Designing a minibinder against FliW

The starting design is an 82-residue helical minibinder that rests against FliW, a flagellar assembly protein from Algihabitans. All structures and changes in binding described here are computed, not measured.

Target: MSTTAHALAETAPDQESVAPRTLVETRFGTFAFDANNSLLMPSGPLGFASYRQFGLANLPDPQLAAFKLLQSLDDIDVSFVLTPLELHPGLIDPLDIEAGAKAVGLNPTNLETLLIVTARSSPEGTSLSINLRAPILIDFESRTARQVVLGNPHYAVRHPITVAQDR

Starting binder: MSELAEEILDRMEEVFRKYGGGNEELIRNHMRRFRRLVKEGDKRRLESFYDAFKLIIILMFGSSEDIEFLFSLFDEYLEELR

Structure prediction before any mutation:
Amino acid sequence: MSTTAHALAETAPDQESVAPRTLVETRFGTFAFDANNSLLMPSGPLGFASYRQFGLANLPDPQLAAFKLLQSLDDIDVSFVLTPLELHPGLIDPLDIEAGAKAVGLNPTNLETLLIVTARSSPEGTSLSINLRAPILIDFESRTARQVVLGNPHYAVRHPITVAQDR
Amino acid sequence: MSELAEEILDRMEEVFRKYGGGNEELIRNHMRRFRRLVKEGDKRRLESFYDAFKLIIILMFGSSEDIEFLFSLFDEYLEELR
Repeated sequence: MSTTAHALAETAPDQESVAPRTLVETRFGTFAFDANNSLLMPSGPLGFASYRQFGLANLPDPQLAAFKLLQSLDDIDVSFVLTPLELHPGLIDPLDIEAGAKAVGLNPTNLETLLIVTARSSPEGTSLSINLRAPILIDFESRTARQVVLGNPHYAVRHPITVAQDR
Repeated sequence: MSELAEEILDRMEEVFRKYGGGNEELIRNHMRRFRRLVKEGDKRRLESFYDAFKLIIILMFGSSEDIEFLFSLFDEYLEELR
């Protein structure tokens, strides 16, 4: 579990901050966002280029500890569920992450890599998948994030996962 | 509101009550959003809501026969929209 991404999403650790809080009624409840748990996405998520201001929060249910909420601060109906790549070891070569970061001008030394989670229908029912091809890279020093399409075409857009209690 | 949309609302409430353990704020929020989107009649926004709803339900409750039935009602409803 990435400590940096977790700390940003979970709390506003700086009690001395006087930045205004924004209350958002998300699909997972009401969250408060401020400068300490907000991110700028200069180009937006893929398909959402006009959405640039986001909050990042941990989900409150302990069974969902492997997941984080990326919430638009401009539209309550635009949100993404993410999971840290760290919890899915061996799926993406770190050198491919580094190359993707450099291609978009992010400093690879302070990055957290998060993967978009989606629900996927199949004949067996509905299950979860993660997008290995287009991770979201977060630089917590600048509080900036970008979704990057990795150069290696072998990374799956819908890699299956399961939710487990010990995750 | 169509009969199918009302059925979807009833089934959503039942799923949240059965599996959600009294999470009333979450139930009310989803039902309010669905009602709003049905009134607006925007198929694209309804599809976006449904994609997120499926994710939330599976994340929180997993899959079951009554949950998959609710998803089938959503599929039918979206197919009826132009």

The binder's third helix sets Leu55, Ile56, Ile58 and Leu59 against a largely hydrophobic surface that includes target Phe28, Phe67, Val81, Val117 and Leu128. Binder arginines pair with target Glu25, Asp75 and Asp77, while the fourth helix reaches target Thr126.

Each round mutates the best design so far, called the reference. Residues belong to the binder unless marked as the target's.

1. How does affinity change with leucine 26 to proline, histidine 30 to lysine and glutamate 68 to lysine? The originals contact target Phe28, Arg27 and Thr126, respectively. Prediction: It falls sharply. No reliable pose emerges. Proline may disrupt the second helix, and lysine cannot accept hydrogen bonds as Glu68 does.

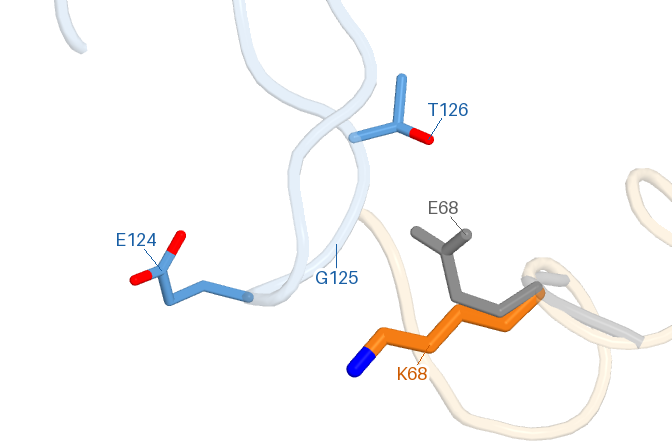
Glutamate 68 to lysine, overlaid on the reference pose near target Gly125 and Thr126, with the old side chain gray, the new orange and the target blue. Each close-up shows one of several predicted models, with close polar atoms joined by dashes; only those that persist from model to model count as bonds in the text.

2. Are isoleucine 58 to methionine and glycine 62 to methionine an improvement or a regression? Ile58 lies against target Thr126 and Leu128; Gly62 has no lasting contact. Prediction: An improvement, and the new reference. Met58 keeps those partners, Met62 reaches target Gln165, and the pose shifts. Flexible methionines may fit this surface more easily.

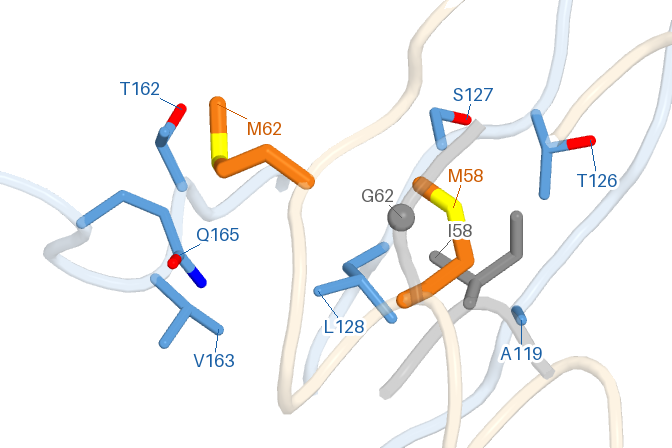
Isoleucine 58 and glycine 62 to methionine, near target Thr126, Leu128 and Gln165.

3. Do leucine 26 to tyrosine, arginine 45 to asparagine and serine 48 to glutamate hurt binding? Leu26 grazes target Asp61, while Arg45 and Ser48 bond with target Asp77. Prediction: Yes, badly. The binder has no dependable placement. Removing a salt bridge and adding negative charge beside an aspartate could explain this.

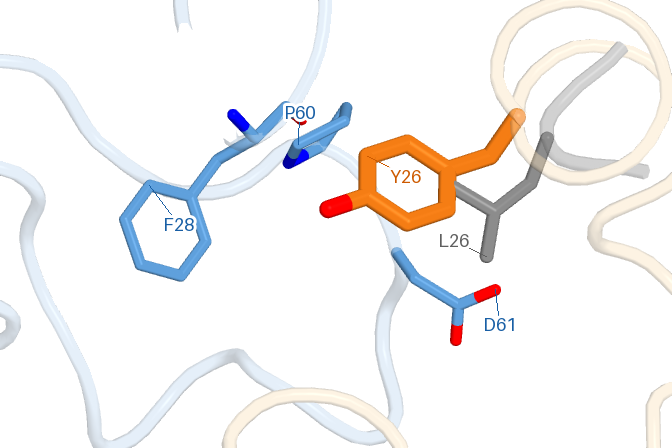
Leucine 26 to tyrosine, overlaid on the reference pose near target Phe28 and Asp61.

4. Are leucine 55 to tryptophan, methionine 62 to histidine and glutamate 68 to serine neutral? Leu55 nestles against target Phe28 and Val81, Met62 meets target Gln165, and Glu68 hydrogen-bonds to target Thr126. Prediction: No, they are very detrimental. The pose becomes uncertain. Tryptophan may be too bulky, and serine too short.

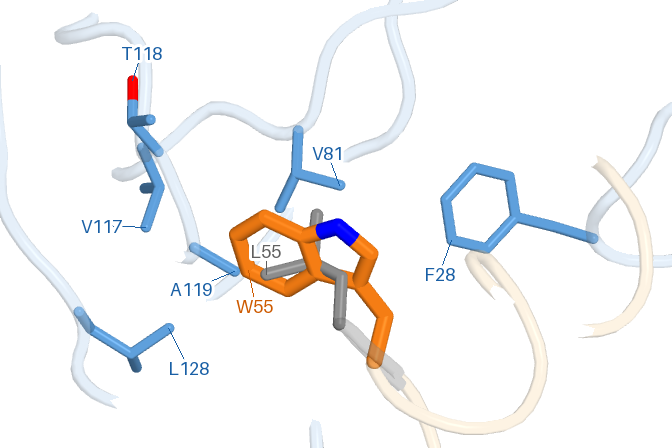
Leucine 55 to tryptophan, near target Phe28, Val81 and Val117.

5. Do glycine 20 to tyrosine, arginine 33 to lysine, leucine 59 to threonine and glutamate 68 to tyrosine favor or disfavor binding? The first two only brush FliW; Leu59 contacts target Leu64, Phe67 and Leu128, and Glu68 bonds with target Thr126. Prediction: They strongly disfavor it. No convincing complex forms, possibly because hydrophobic packing and hydrogen bonding suffer together.

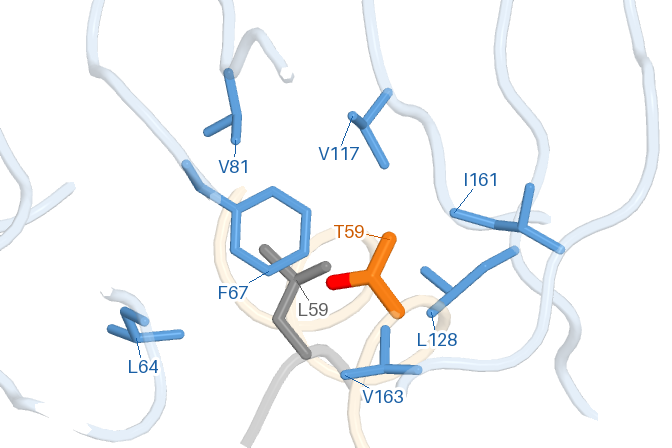
Leucine 59 to threonine, overlaid on the reference pose near target Leu64, Phe67 and Leu128.

6. What happens to affinity with leucine 26 to glutamine, arginine 33 to glutamate, isoleucine 56 to alanine and methionine 62 to glutamine? The first two skim FliW; the others meet target Phe28 and Gln165, respectively. Prediction: It drops steeply. Positions 26 and 33 disengage, and Arg36 loses its salt bridge to target Glu25. Ala56 and Gln62 keep their partners, though alanine probably buries less surface.

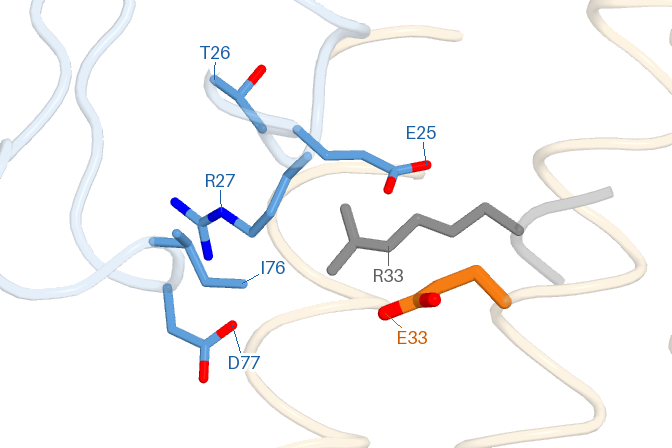
Arginine 33 to glutamate, near target Glu25, Arg27 and Asp77.

7. Do methionine 58 to leucine and methionine 62 to glycine bring improvement or regression? Met58 touches target Thr126 and Leu128, and Met62 target Gln165. Prediction: A large regression. Leu58 keeps both partners, while Gly62 loses contact. Either that loss or leucine's branched shape could be responsible.

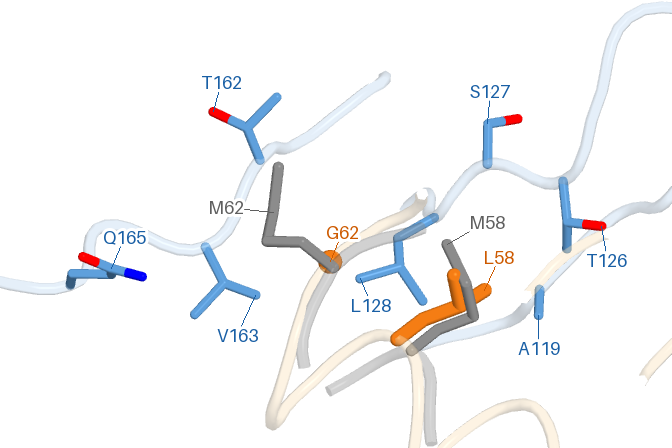
Methionine 58 to leucine and methionine 62 to glycine, near target Thr126, Leu128 and Gln165.

8. Do isoleucine 56 to leucine and phenylalanine 61 to valine hurt binding? Ile56 rests on target Phe28; Phe61 grazes target Gln63 and Gln165. Prediction: Yes, severely. Leu56 keeps its partner and Val61 makes no stable contact. These small differences do not explain so large a loss.

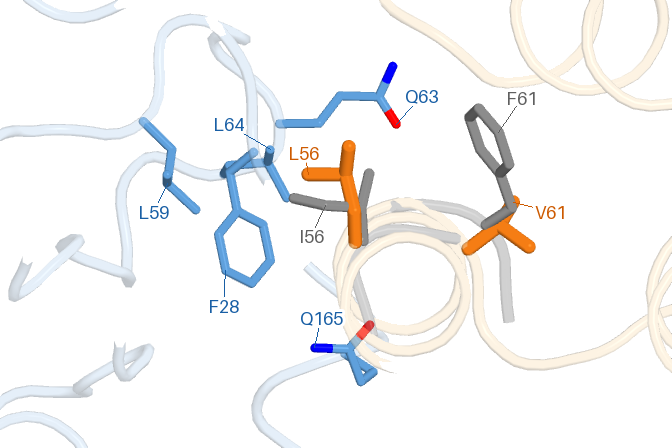
Isoleucine 56 to leucine and phenylalanine 61 to valine, near target Phe28, Gln63 and Gln165.

9. Are arginine 32 to glutamate, methionine 60 to leucine and methionine 62 to glycine neutral? Arg32 has no regular partner, Met60 lies against target Asp61 and Leu64, and Met62 meets target Gln165. Prediction: No, they are beneficial, and all carry forward. Leu60 retains only target Leu64, Glu32 stays unengaged, and Gly62 barely reaches FliW. The gain may be indirect: Ser48 adds a hydrogen bond to target Arg27, and Leu55 contacts target Val117.

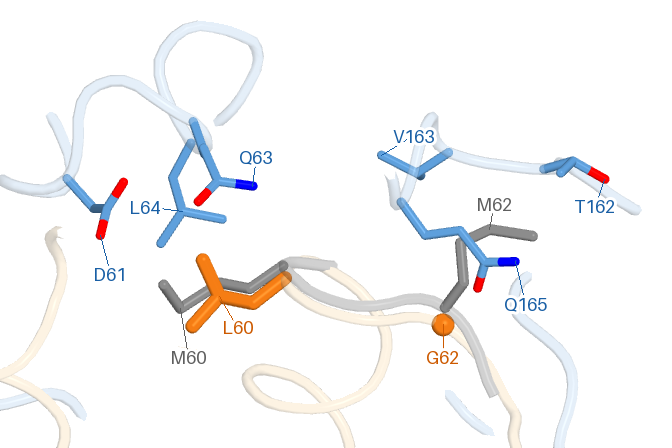
Methionine 60 to leucine and methionine 62 to glycine, near target Asp61, Leu64 and Gln165.

10. Do aspartate 10 to arginine, aspartate 51 to glutamate, isoleucine 56 to leucine and glutamate 65 to proline favor or disfavor binding? Asp51 grazes target Arg27, Ile56 touches target Phe28 and Leu64, and the others lack steady partners. Prediction: They favor it, and join the reference. Glu51 forms a salt bridge with target Arg27, plausibly thanks to its longer reach. Leu56 keeps target Phe28, and its acceptance here casts suspicion on Val61 in round 8.

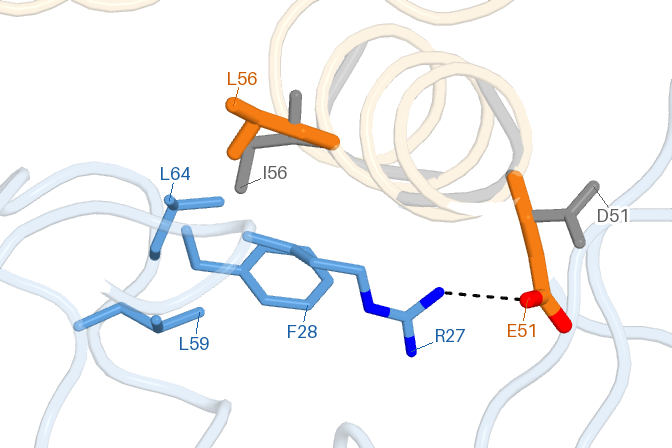
Isoleucine 56 to leucine and aspartate 51 to glutamate, near target Arg27 and Phe28.

11. How does affinity respond to glycine 21 to alanine, arginine 45 to glutamine and alanine 52 to valine? Gly21 is unengaged, Arg45 pairs with target Asp77, and Ala52 sits against target Arg27 and Phe28. Prediction: It falls. Gln45 replaces the salt bridge with a hydrogen bond, and Val52 meets target Phe28 and Ser79. Ser48 loses its hydrogen bonds, perhaps displaced by the larger valine.

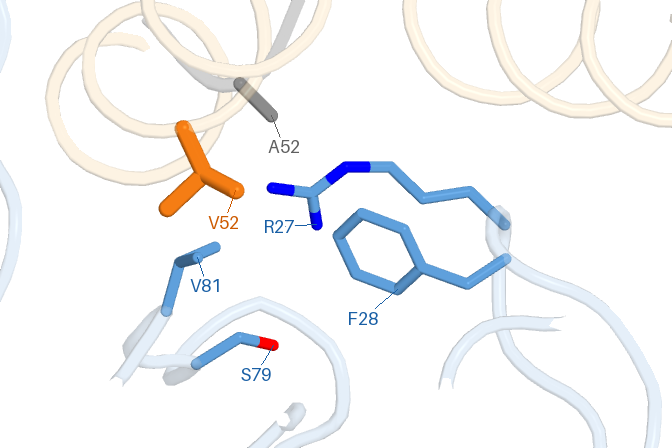
Alanine 52 to valine, near target Arg27, Phe28 and Ser79.

12. Are asparagine 23 to arginine and aspartate 42 to asparagine an improvement or a regression? Asn23 hydrogen-bonds to target Asp61; Asp42 has no lasting contact. Prediction: An improvement, and both carry forward. Arg23 forms a salt bridge with target Asp61 and a hydrogen bond with target Gln63. That pairing plausibly helps, though the unengaged Asn42 also removes a negative charge.

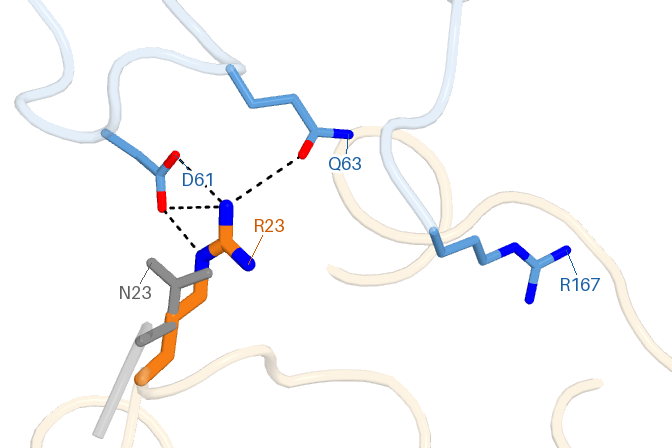
Asparagine 23 to arginine, near target Asp61 and Gln63.

13. Do leucine 55 to asparagine and glycine 62 to serine hurt binding? Leu55 covers target Val81, Val117, Thr118 and Ala119; Gly62 skims target Gln165 and Arg167. Prediction: Yes, greatly. Asn55 hydrogen-bonds to the target backbone but loses target Val81, while Ser62 stays marginal. The new bonds probably cannot repay the cost of burying a polar group.

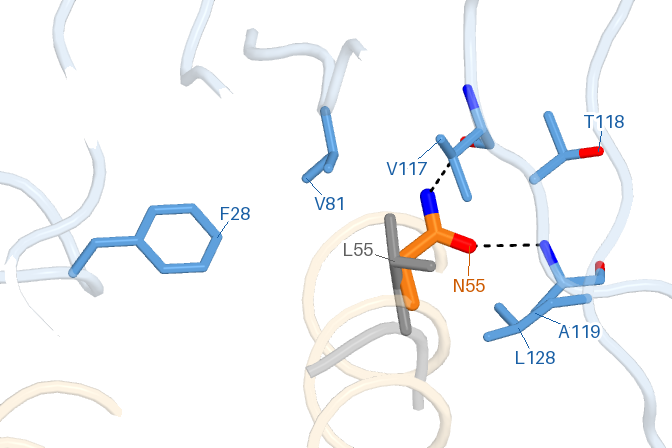
Leucine 55 to asparagine, near target Val81, Val117 and Ala119.

14. Are leucine 55 to phenylalanine and phenylalanine 71 to serine neutral? Leu55 occupies that same patch, and Phe71 leans on target Thr126. Prediction: No, they are highly detrimental. Phe55 adds target Phe28, but Ser71 loses contact and Ser48 loses hydrogen bonds. Crowding at 55 or the missing ring at 71 may be responsible.

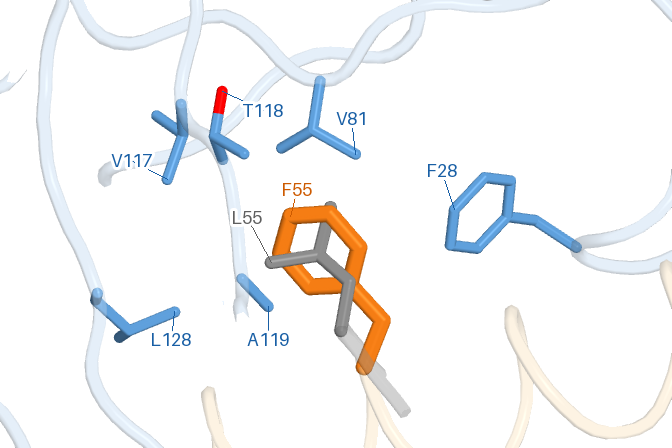
Leucine 55 to phenylalanine, near target Phe28, Val81 and Val117.

15. Do serine 48 to proline and leucine 60 to serine favor or disfavor binding? Ser48 hydrogen-bonds to target Arg27 and Asp77; Leu60 contacts target Gln63 and Leu64. Prediction: They strongly disfavor it. Both replacements hardly reach FliW, and Glu51 loses its salt bridge. Proline cannot donate hydrogen bonds, and serine is probably too small and polar to replace leucine.

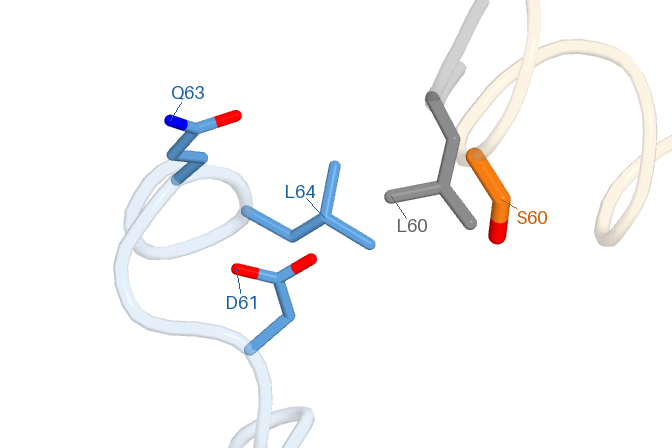
Leucine 60 to serine, near target Gln63 and Leu64.

16. How does affinity change with arginine 45 to asparagine, serine 48 to glutamate and lysine 54 to glutamine? Arg45 and Ser48 engage target Asp77; Lys54 meets target Ser121 and Thr126. Prediction: It falls. Gln54 keeps both partners, but Asn45 loses the salt bridge and Glu48 sits beside target Asp77, suggesting charge repulsion.

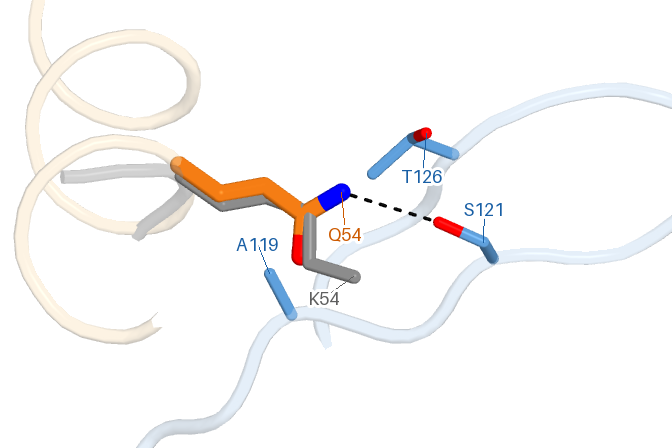
Lysine 54 to glutamine, near target Ala119, Ser121 and Thr126.

17. Do arginine 45 to tyrosine, leucine 56 to tyrosine and phenylalanine 71 to isoleucine bring improvement or regression? The originals contact target Asp77, Phe28 and Thr126, respectively. Prediction: A large regression. Tyr45 gives up the salt bridge, Tyr56 trades target Phe28 for target Leu64, and Ile71 keeps its partner. Lost charge pairing and altered packing may both contribute.

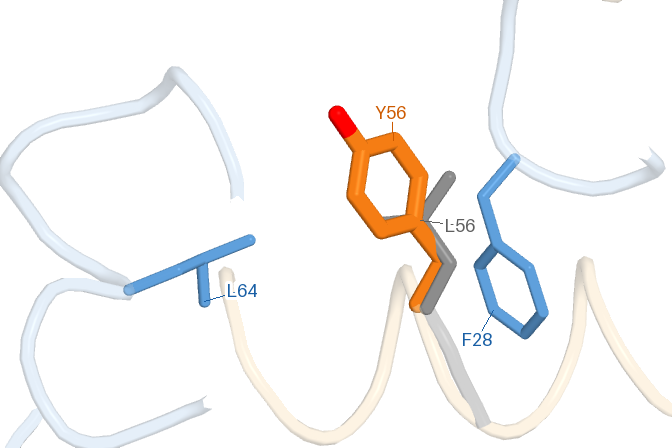
Leucine 56 to tyrosine, near target Phe28 and Leu64.

The best design comes from round 12 and builds on rounds 2, 9 and 10. It is predicted to bind far better than the start, with a confidently modelled interface.

Final binder: MSELAEEILRRMEEVFRKYGGGREELIRNHMERFRRLVKEGNKRRLESFYEAFKLLIMLLFGSSPDIEFLFSLFDEYLEELR

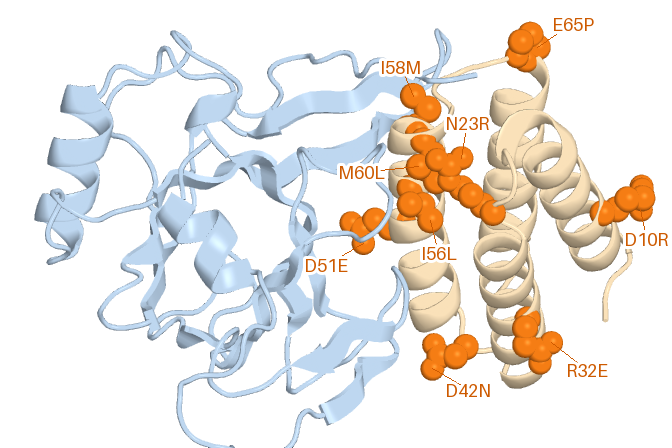
The final complex, with the target pale blue, the binder pale orange and side chains that differ from the start as orange spheres.

Against FliW, the predictions favor a third helix with a moderately sized hydrophobic face: Ala52 and Leu56 on target Phe28, Leu55 on target Val81 and Val117, Met58 and Leu59 on target Leu128, and Leu60 on target Leu64. Around it, they favor complementary charges, with Arg23, Arg45 and Glu51 facing target Asp61, Asp77 and Arg27, respectively. Small, polar Ser48 links the last two, while Glu68 and Phe71 hold target Thr126 through hydrogen bonds and packing.

Mutations always come in groups here, so preferences at single positions are inferences. With that caution, the predictions argue against aromatic residues at 55 or 56, small polar residues at 55, 59 or 60, glutamate or proline at 48, and giving up Arg45 or Glu68.